# A minibinder against a Micrococcaceae Aha1-like domain

This site asks a binder to cover exposed nonpolar side chains while also accommodating the acids, histidines and backbone groups around them. Burying the first kind of surface usually pays, whereas taking water away from the second carries a cost unless new polar partners are supplied. The target is the Activator of Hsp90 ATPase homologue 1/2-like C-terminal domain-containing protein from Micrococcaceae, and the binder is a 73-residue miniprotein that meets it with five strands and their loops.

Target sequence, possibly a single domain of the protein: MDVIFSHAAPSEDDDRGGEGLPAHIHSVLVPVHADQAFEGFTDYLHLWWPLGVYSHFGSGSHISFSQGQMIEESEDGDQHLWGEIIDFEMSQRIVINFSLGMESAPSTRLEFTFAEAGTGTEVGLRHEGWARGSAGKAQYERYERWGEVIEYYARFMGAQL

Starting binder: MSLEDYEKEGEELLKEVLPGVKYEVEAEKMGNFVLVKFYIDEDTYVDVIFLGDKIWITIRHKGKKYFLLRERR

Here is the predicted structure of the unmutated complex.
């Protein structure tokens, strides 16, 4: 053991997986009111989503919300379900039971919030609910790039970053 | 360009995609893009999105979405 008698509890690098790992949390400020921020996020997802960061099909695919589902569709019409909306509050909040379509891992909880902040909107992201064991640790590490994703959204909505 | 100018450009693009259809149109600026929405009937909607040097077109028909990309010069 590399850390002998220095801790009464297991190391945070312990391979017990994602249980106890923190949420991924990000926020950006966009220069539009919450109703426009929400519409740009939900209705025009396919225009701002960085396919180079998270995508099953890659270039040429489209990510959208359709009938309560977050779906990627390829140029050939193949669909890949990323998650389902489990809670929704117009212009304020959307919560997704999210897996990015990875069947080998249980779903996680992905939440976006939209809060008026002066003449703009603070858009927050919270991603949590990692599985037990190595699968949860893999989930936590897989989703380290949300900061990049939300910056694409912010630029799309007119933020200067 | 004014929103009216974007409406006119959007109307020309709609004519290429869906010639001869009746519609109601509205335009608005959203963040870094201009959105021109066409309401054709209860099953058919077209969005024309002007973003930088690109024009994105989304056709929504009977619950299906079709995406087109044009470059603007």
């Amino acid at each position: 053991m590399d850390v002998i008698f220095s801790h009464a509890a297991p190391s945070e690098d312990d391979d017990r997986g994602g249980e106890g790992l923190p949420a991924h949390i990000h926020s950006v400020l966009v220069p539009v009111h919450a109703d426009q921020a929400f519409e740009g996020f939900t209705d025009y997802l396919h225009l701002w989503w960085p396919l180079g960061v998270y995508s099953h099909f890659g270039s040429g695919s489209h990510i959208s919300f359709s009938q309560g589902q977050m779906i990627e569709e390829s140029e050939d019409g193949d669909q890949h379900l990323w998650g389902e909306i489990i809670d929704f509050e117009m212009s304020q909040r959307i919560v997704i039971n999210f897996s990015l379509g990875m069947e080998s891992a249980p779903s996680t909880r992905l939440e976006f919030t939209f809060a008026e902040a002066g003449t703009g909107t603070e858009v927050g992201l919270r991603h949590e609910g990692w599985a037990r064991g190595s699968a949860g640790k893999a989930q936590y590490e897989r989703y380290e790039r949300w900061g990049e994703v939300i910056e694409y959204y912010a630029r799309f909505m007119g933020a200067q970053l | 360009m004014s929103l009216e100018d974007y409406e006119k450009e959007g109307e020309e693009l709609l004519k290429e995609v869906l010639p001869g259809v009746k519609y109601e149109v509205e335009a608005e600026k959203m963040g870094n893009f201009v959105l021109v929405k066409f309401y054709i009937d209860e099953d058919t909607y077209v969005d024309v999105i002007f973003l930088g040097d690109k024009i994105w077109i989304t056709i929504r028909h009977k619950g299906k979405k079709y995406f087109l990309l044009r470059e603007r010069r």

All structures and outcomes here come from computational prediction, and none has been measured experimentally. Each variant is compared with the parent sequence, meaning the best design up to that point. Target residues are labelled as such, and all others belong to the binder.

## The sheet facing target Y44, H46 and L47

T58L, on strand 4, is predicted to be harmless but no improvement. Threonine hydrogen bonds to target H46, while leucine rests against target Y44, and R60 comes into contact with target D43. The polar contact lost and the nonpolar contact gained may roughly cancel. The parent sequence keeps T58.

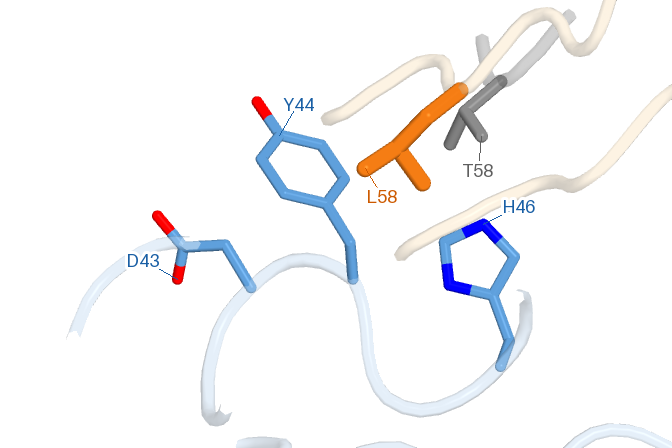
T58L is shown with the old side chain in gray, the new one in orange, and target D43, Y44 and H46 in blue. Here and below, any dashes link polar atoms that lie close in one sampled model; a bond that most other predictions lack is treated as absent in the text.

F67N, on strand 5, underperforms in silico. The phenylalanine ring lies against target H46 and H62, and a small amide is probably a poor substitute there. The variant cannot be placed reliably on the target, so its contacts are unknown. F67 stays.

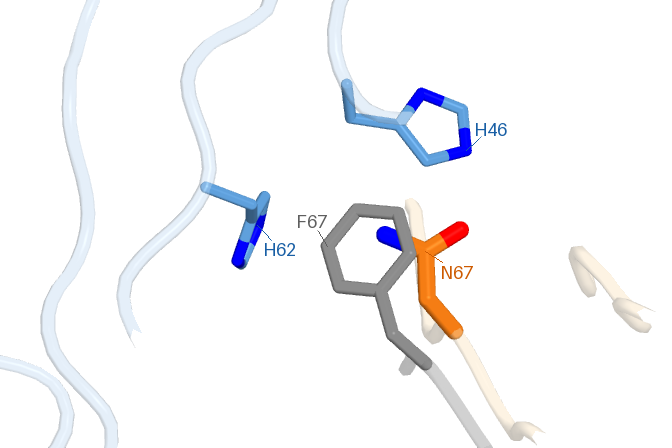
F67N is shown beside target H46 and H62.

Combining L35F on strand 2 with W56K on strand 4 is computed to be highly unfavorable. In the parent sequence, L35 touches target Y44 and W56 touches target L47, but the variant yields no dependable bound arrangement. Extra bulk at 35, a charge beside a nonpolar surface at 56, or both could be responsible. Neither mutation is kept.

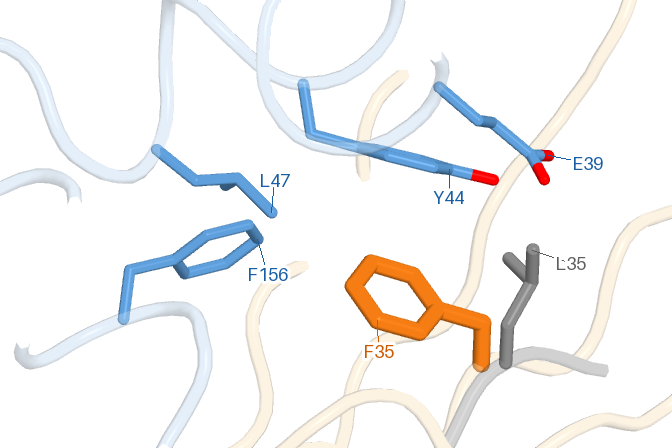
L35F is shown with target E39, Y44, L47 and F156.

L35V is expected to enhance affinity greatly. Valine keeps the contact with target Y44, while F33 now reaches that tyrosine too and E28 gains a hydrogen bond to target Q36. Valine is shorter than leucine and well suited to strands, so it may let its neighbours settle closer to the target. This variant becomes the parent sequence.

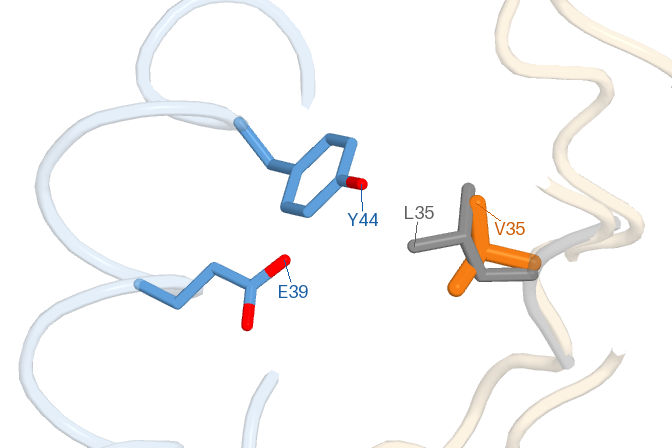
L35V is shown near target E39 and Y44.

## The flanks of the nonpolar patch

With F33M and F67T together, the modelled interaction gets much weaker. Methionine retains the loop's contacts with target Y44 and F156, whereas threonine touches target H46 but no longer target H62. The hydrogen bond from K65 also moves from the backbone of target F65 to that of target D43. Both mutations remove an aromatic ring, and this variant cannot separate their costs. Both are dropped.

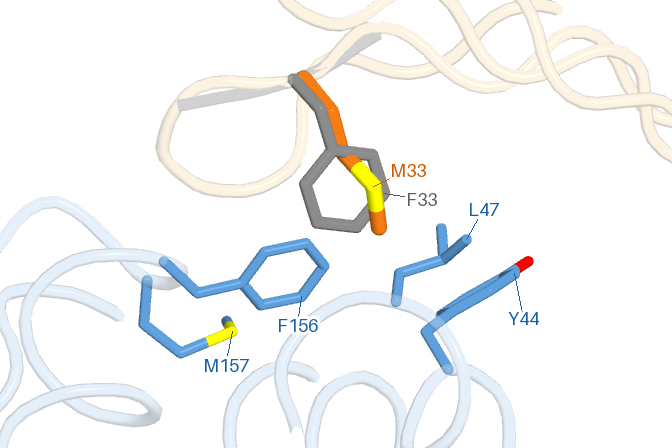
F33M is shown among target Y44, L47, F156 and M157.

K37E, on strand 2, is predicted to be harmful. Lysine forms a salt bridge with target E39, and glutamate puts a negative charge beside that same acid. Turning attraction into repulsion is the likely cause, and K37 is retained.

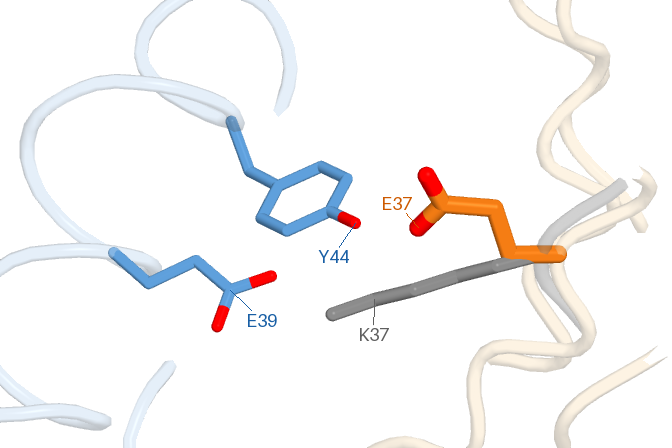
K37E is shown with target E39 and Y44.

W56H outperforms the parent sequence in silico and is carried forward. Histidine meets target L47 as tryptophan does, and the backbone of G63, in a loop, gains a hydrogen bond to target S66. The smaller ring may allow this side of the sheet to approach more closely.

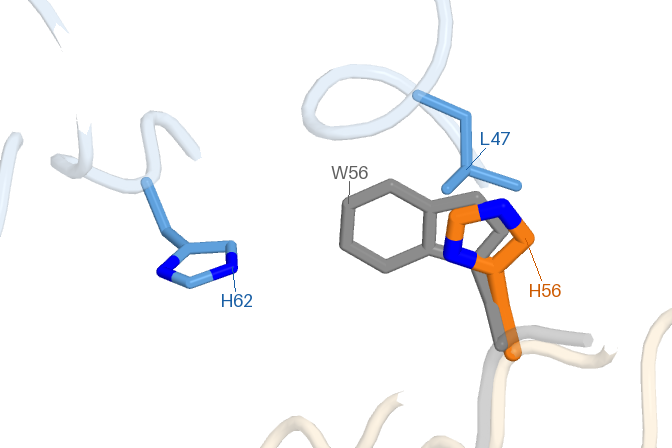
W56H is shown next to target L47 and H62.

H56I is expected to reduce affinity sharply, so histidine remains. Isoleucine still touches target L47, but the bond from G63 to target S66 disappears. Tryptophan also lacks that bond, so its loss may be only part of the explanation. A compact, flat ring seems to fit better than a branched aliphatic group.

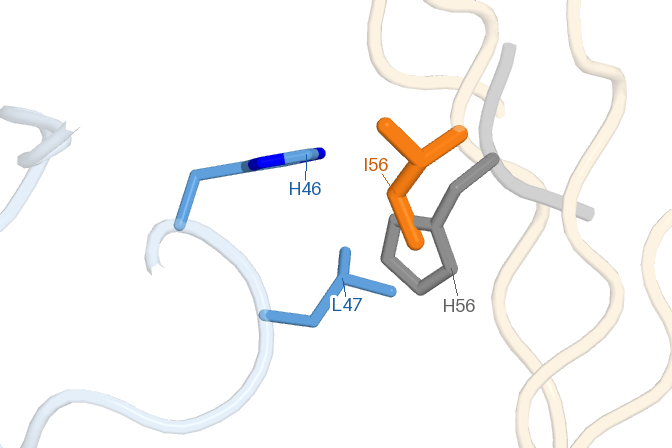
H56I is shown against target H46 and L47.

## The loop after strand 1 and the neighbouring strands

K29N on strand 1, paired with Y45R on strand 3, is computed to be favorable. Position 29 bonds to target Q36 through its backbone before and after. Y45 has no steady partner, whereas arginine forms a salt bridge with target D43. Elsewhere, N32 gains a hydrogen bond to the backbone of target F156 and a contact with target M157, and R60 bonds to the backbone of target D43. The new charge pair is a plausible contributor, but neither mutation is tested alone. Both enter the parent sequence.

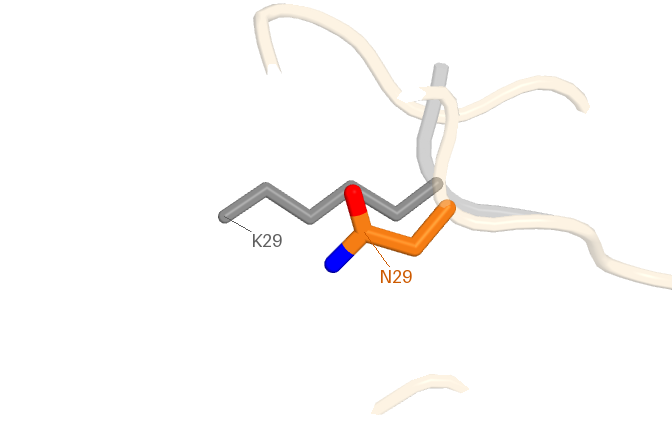
K29N is shown with no target residue close enough to draw.

F33I makes the modelled interaction weaker and is not adopted. Phenylalanine spans target Y44 and F156, while isoleucine reaches only the latter. M30 now touches the tyrosine, but E28 loses its bond to target Q36. N32 leaves target M157 and trades its bond to target F156 for one between the two backbones. The ring appears to hold the surrounding loop in place.

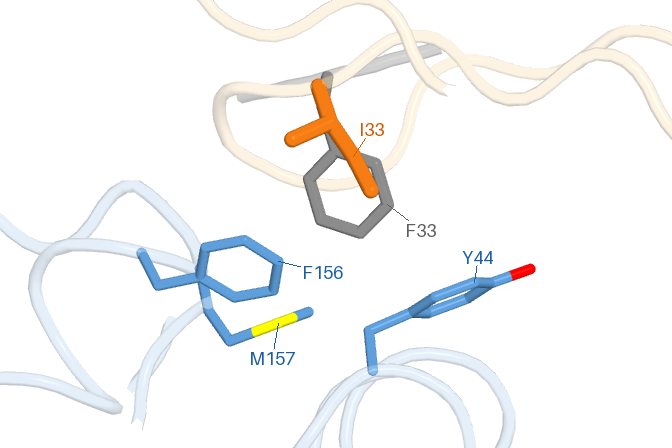
F33I is shown with target Y44, F156 and M157.

I49V, on strand 3, is computed to be neutral. Both side chains sit against target Y44 and L47, which suggests that isoleucine's extra carbon is dispensable. K65 picks up a contact with target S64, and R60 loses a salt bridge with target D43. The parent sequence is unchanged.

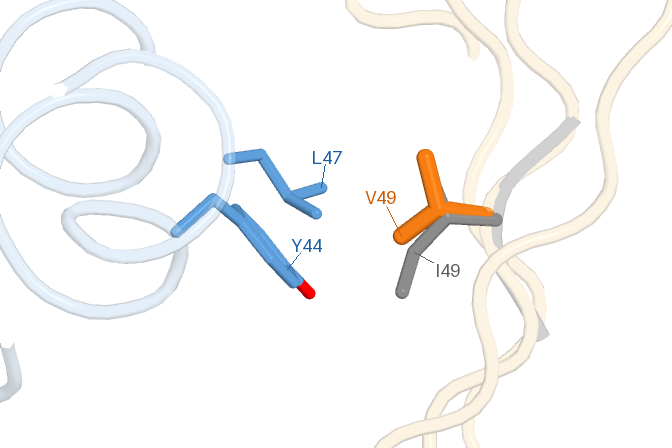
I49V is shown beside target Y44 and L47.

N29Q underperforms in silico, leaving N29 in place. The backbone bond to target Q36 survives, so the position's own contacts do not explain the result. R45 gains a salt bridge with target E39, but N32 loses its bond to the backbone of target F156 and its contacts with target M157 and G158. The longer amide may act indirectly, by altering the adjoining loop.

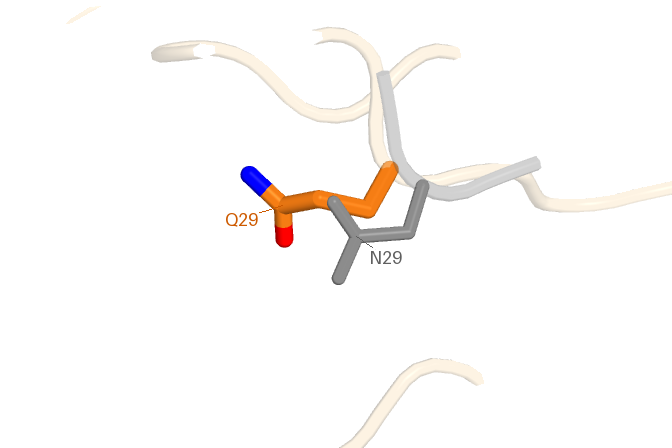
N29Q is shown without target residues, as none lies close enough.

M30V is expected to reduce affinity and is set aside. Methionine extends from the loop along target Q36 and E39, but valine reaches only target Q36. E28 loses its bond to that glutamine, and N32 gives up its bond to target F156 and its contact with target M157. A long, flexible side chain probably follows this surface better than a short, branched one.

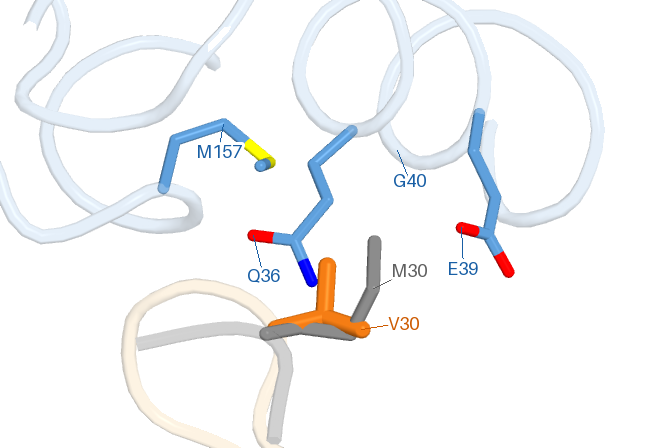
M30V is shown with target Q36, E39, G40 and M157.

## Contacts with the target's aromatic rings

F67L leaves the modelled interaction about as strong as before. Leucine covers target H46 and H62 just as phenylalanine does, while K65 gains a contact with target S64 and R60 loses its salt bridge with target D43. Read alongside F67N, this suggests that nonpolar bulk matters more here than aromaticity. The parent sequence keeps F67.

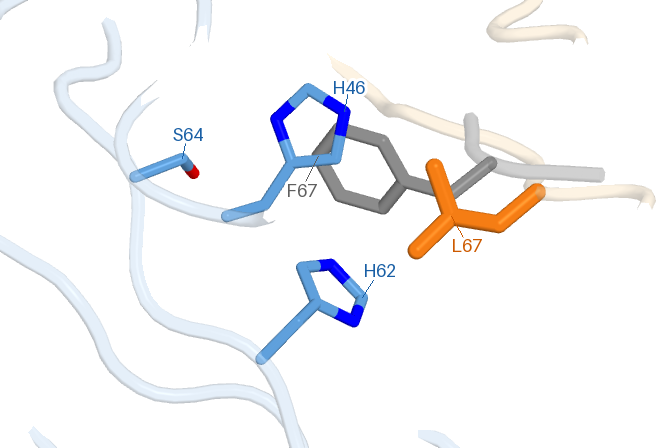
F67L is shown near target H46, H62 and S64.

V35F is predicted to be very harmful, and valine stays. The ring touches target E39 as well as target Y44, and the gains elsewhere include a salt bridge from K37 to target D43. However, N29 loses its bond to target Q36, M30 leaves target E39, N32 leaves target M157, and E26 ends up near the like charge of target E39. Bulk here seems to wedge strand 1 and its loop out of position, consistent with valine's advantage over leucine.

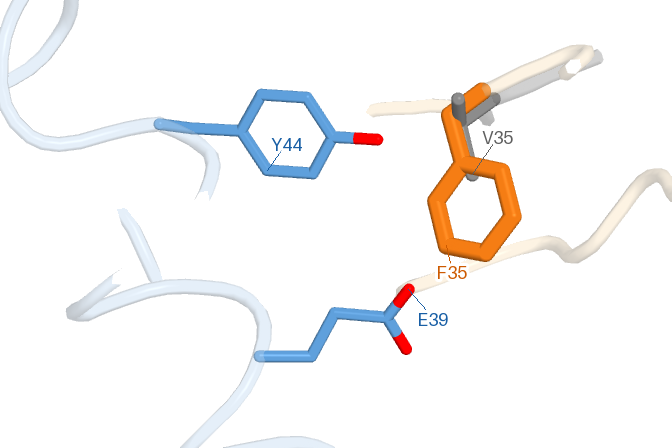
V35F is shown against target E39 and Y44.

F33M on its own is computed to be unfavorable and is not kept. Methionine still reaches target Y44 and F156, and R45 gains a salt bridge with target E39, but E28, M30 and N32 rearrange as they do with F33I. A flexible chain apparently cannot support the loop as a rigid ring does, even when it touches the same residues.

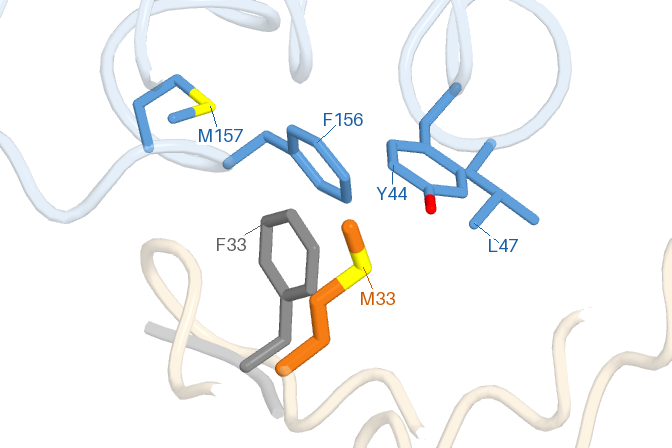
F33M is shown with target Y44, L47, F156 and M157.

F33V underperforms the parent sequence in silico. Valine contacts target F156 but falls short of target Y44. M30 moves against target Y44 and M157, while E28 and N32 lose the same contacts as with isoleucine or methionine. This repeated pattern supports a role for the ring in organizing the loop, and F33 remains.

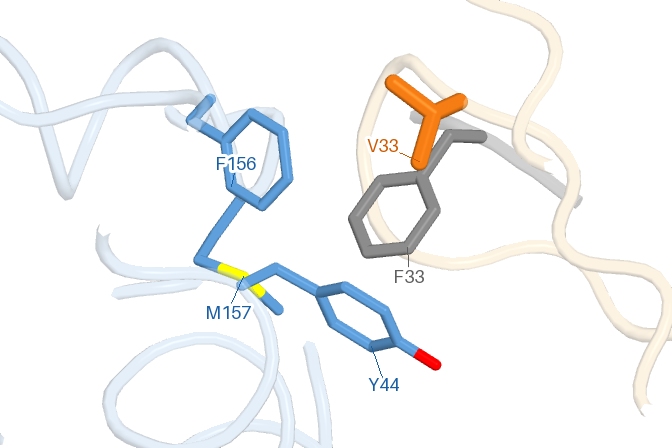
F33V is shown beside target Y44, F156 and M157.

## Strand 1 and the hairpin of strands 4 and 5

Together, N29Q and H56Y are expected to reduce affinity, and neither is adopted. Q29 keeps the backbone bond to target Q36, and Y56 still lies against target L47. As with N29Q alone, R45 pairs with target E39 while N32 loses its bond to target F156 and its contact with target M157. Glutamine could account for the decline, so the effect of tyrosine is unresolved.

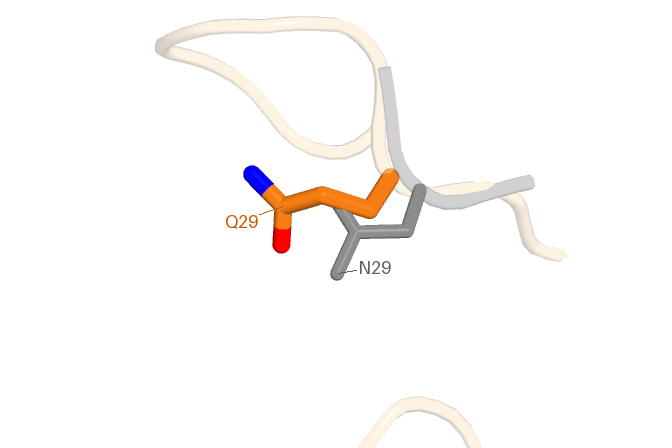
N29Q is shown with no target residue within drawing distance.

K64N, on strand 5, is predicted to make no real difference. Neither lysine nor asparagine holds a lasting contact with the target, which probably explains the tolerance. K64 is retained.

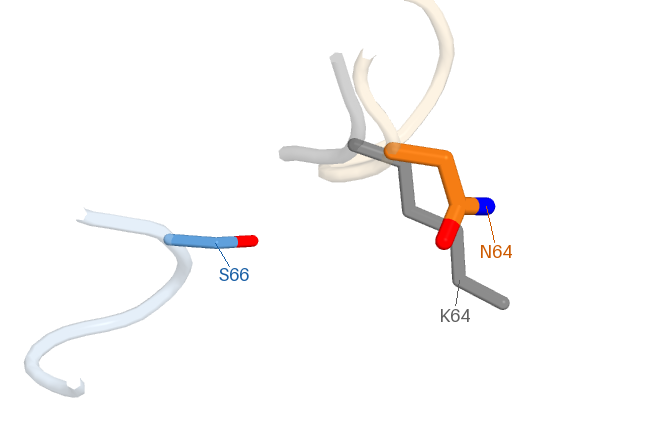
K64N is shown near target S66.

## The interface as a whole

The best design carries K29N, L35V, Y45R and W56H. It far outperforms the starting binder in silico, and its interface is predicted with confidence.

Final binder: MSLEDYEKEGEELLKEVLPGVKYEVEAENMGNFVVVKFYIDEDTRVDVIFLGDKIHITIRHKGKKYFLLRERR

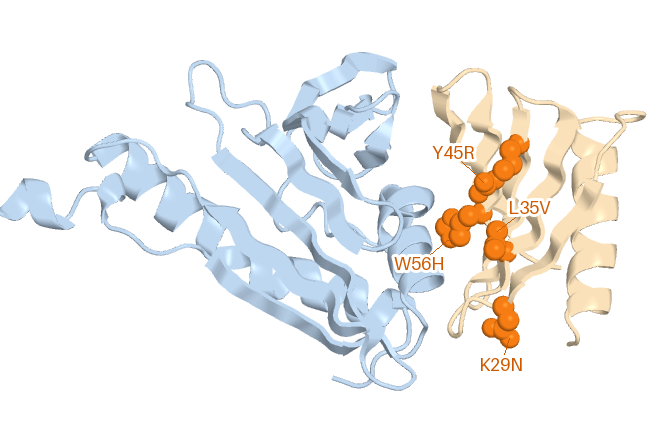
The final complex is shown with the target in pale blue, the binder in pale orange, and the side chains that differ from the start as orange spheres.

The predictions favor a closely fitted nonpolar centre over target Y44, L47 and F156. That means a small valine at 35, phenylalanine at 33, isoleucine or valine at 49, and a compact histidine ring at 56. L51 also contacts target F156, but is untested. At the edges, they favor methionine at 30, asparagine over glutamine at 29, and a sizeable nonpolar residue, phenylalanine or leucine, at 67 against target H46 and H62.

Around that centre, the favored design meets the target's acids with positive charges: K37 at target E39, and R45 and R60 at target D43. The case is clearest for K37, since R45 arrives only together with N29 and the R60 salt bridge can disappear with no net predicted cost. The changes the predictions warn against are bulk at 35, an acid at 37, an aliphatic replacement for the ring at 33 or 56, valine at 30, and a small polar residue at 67.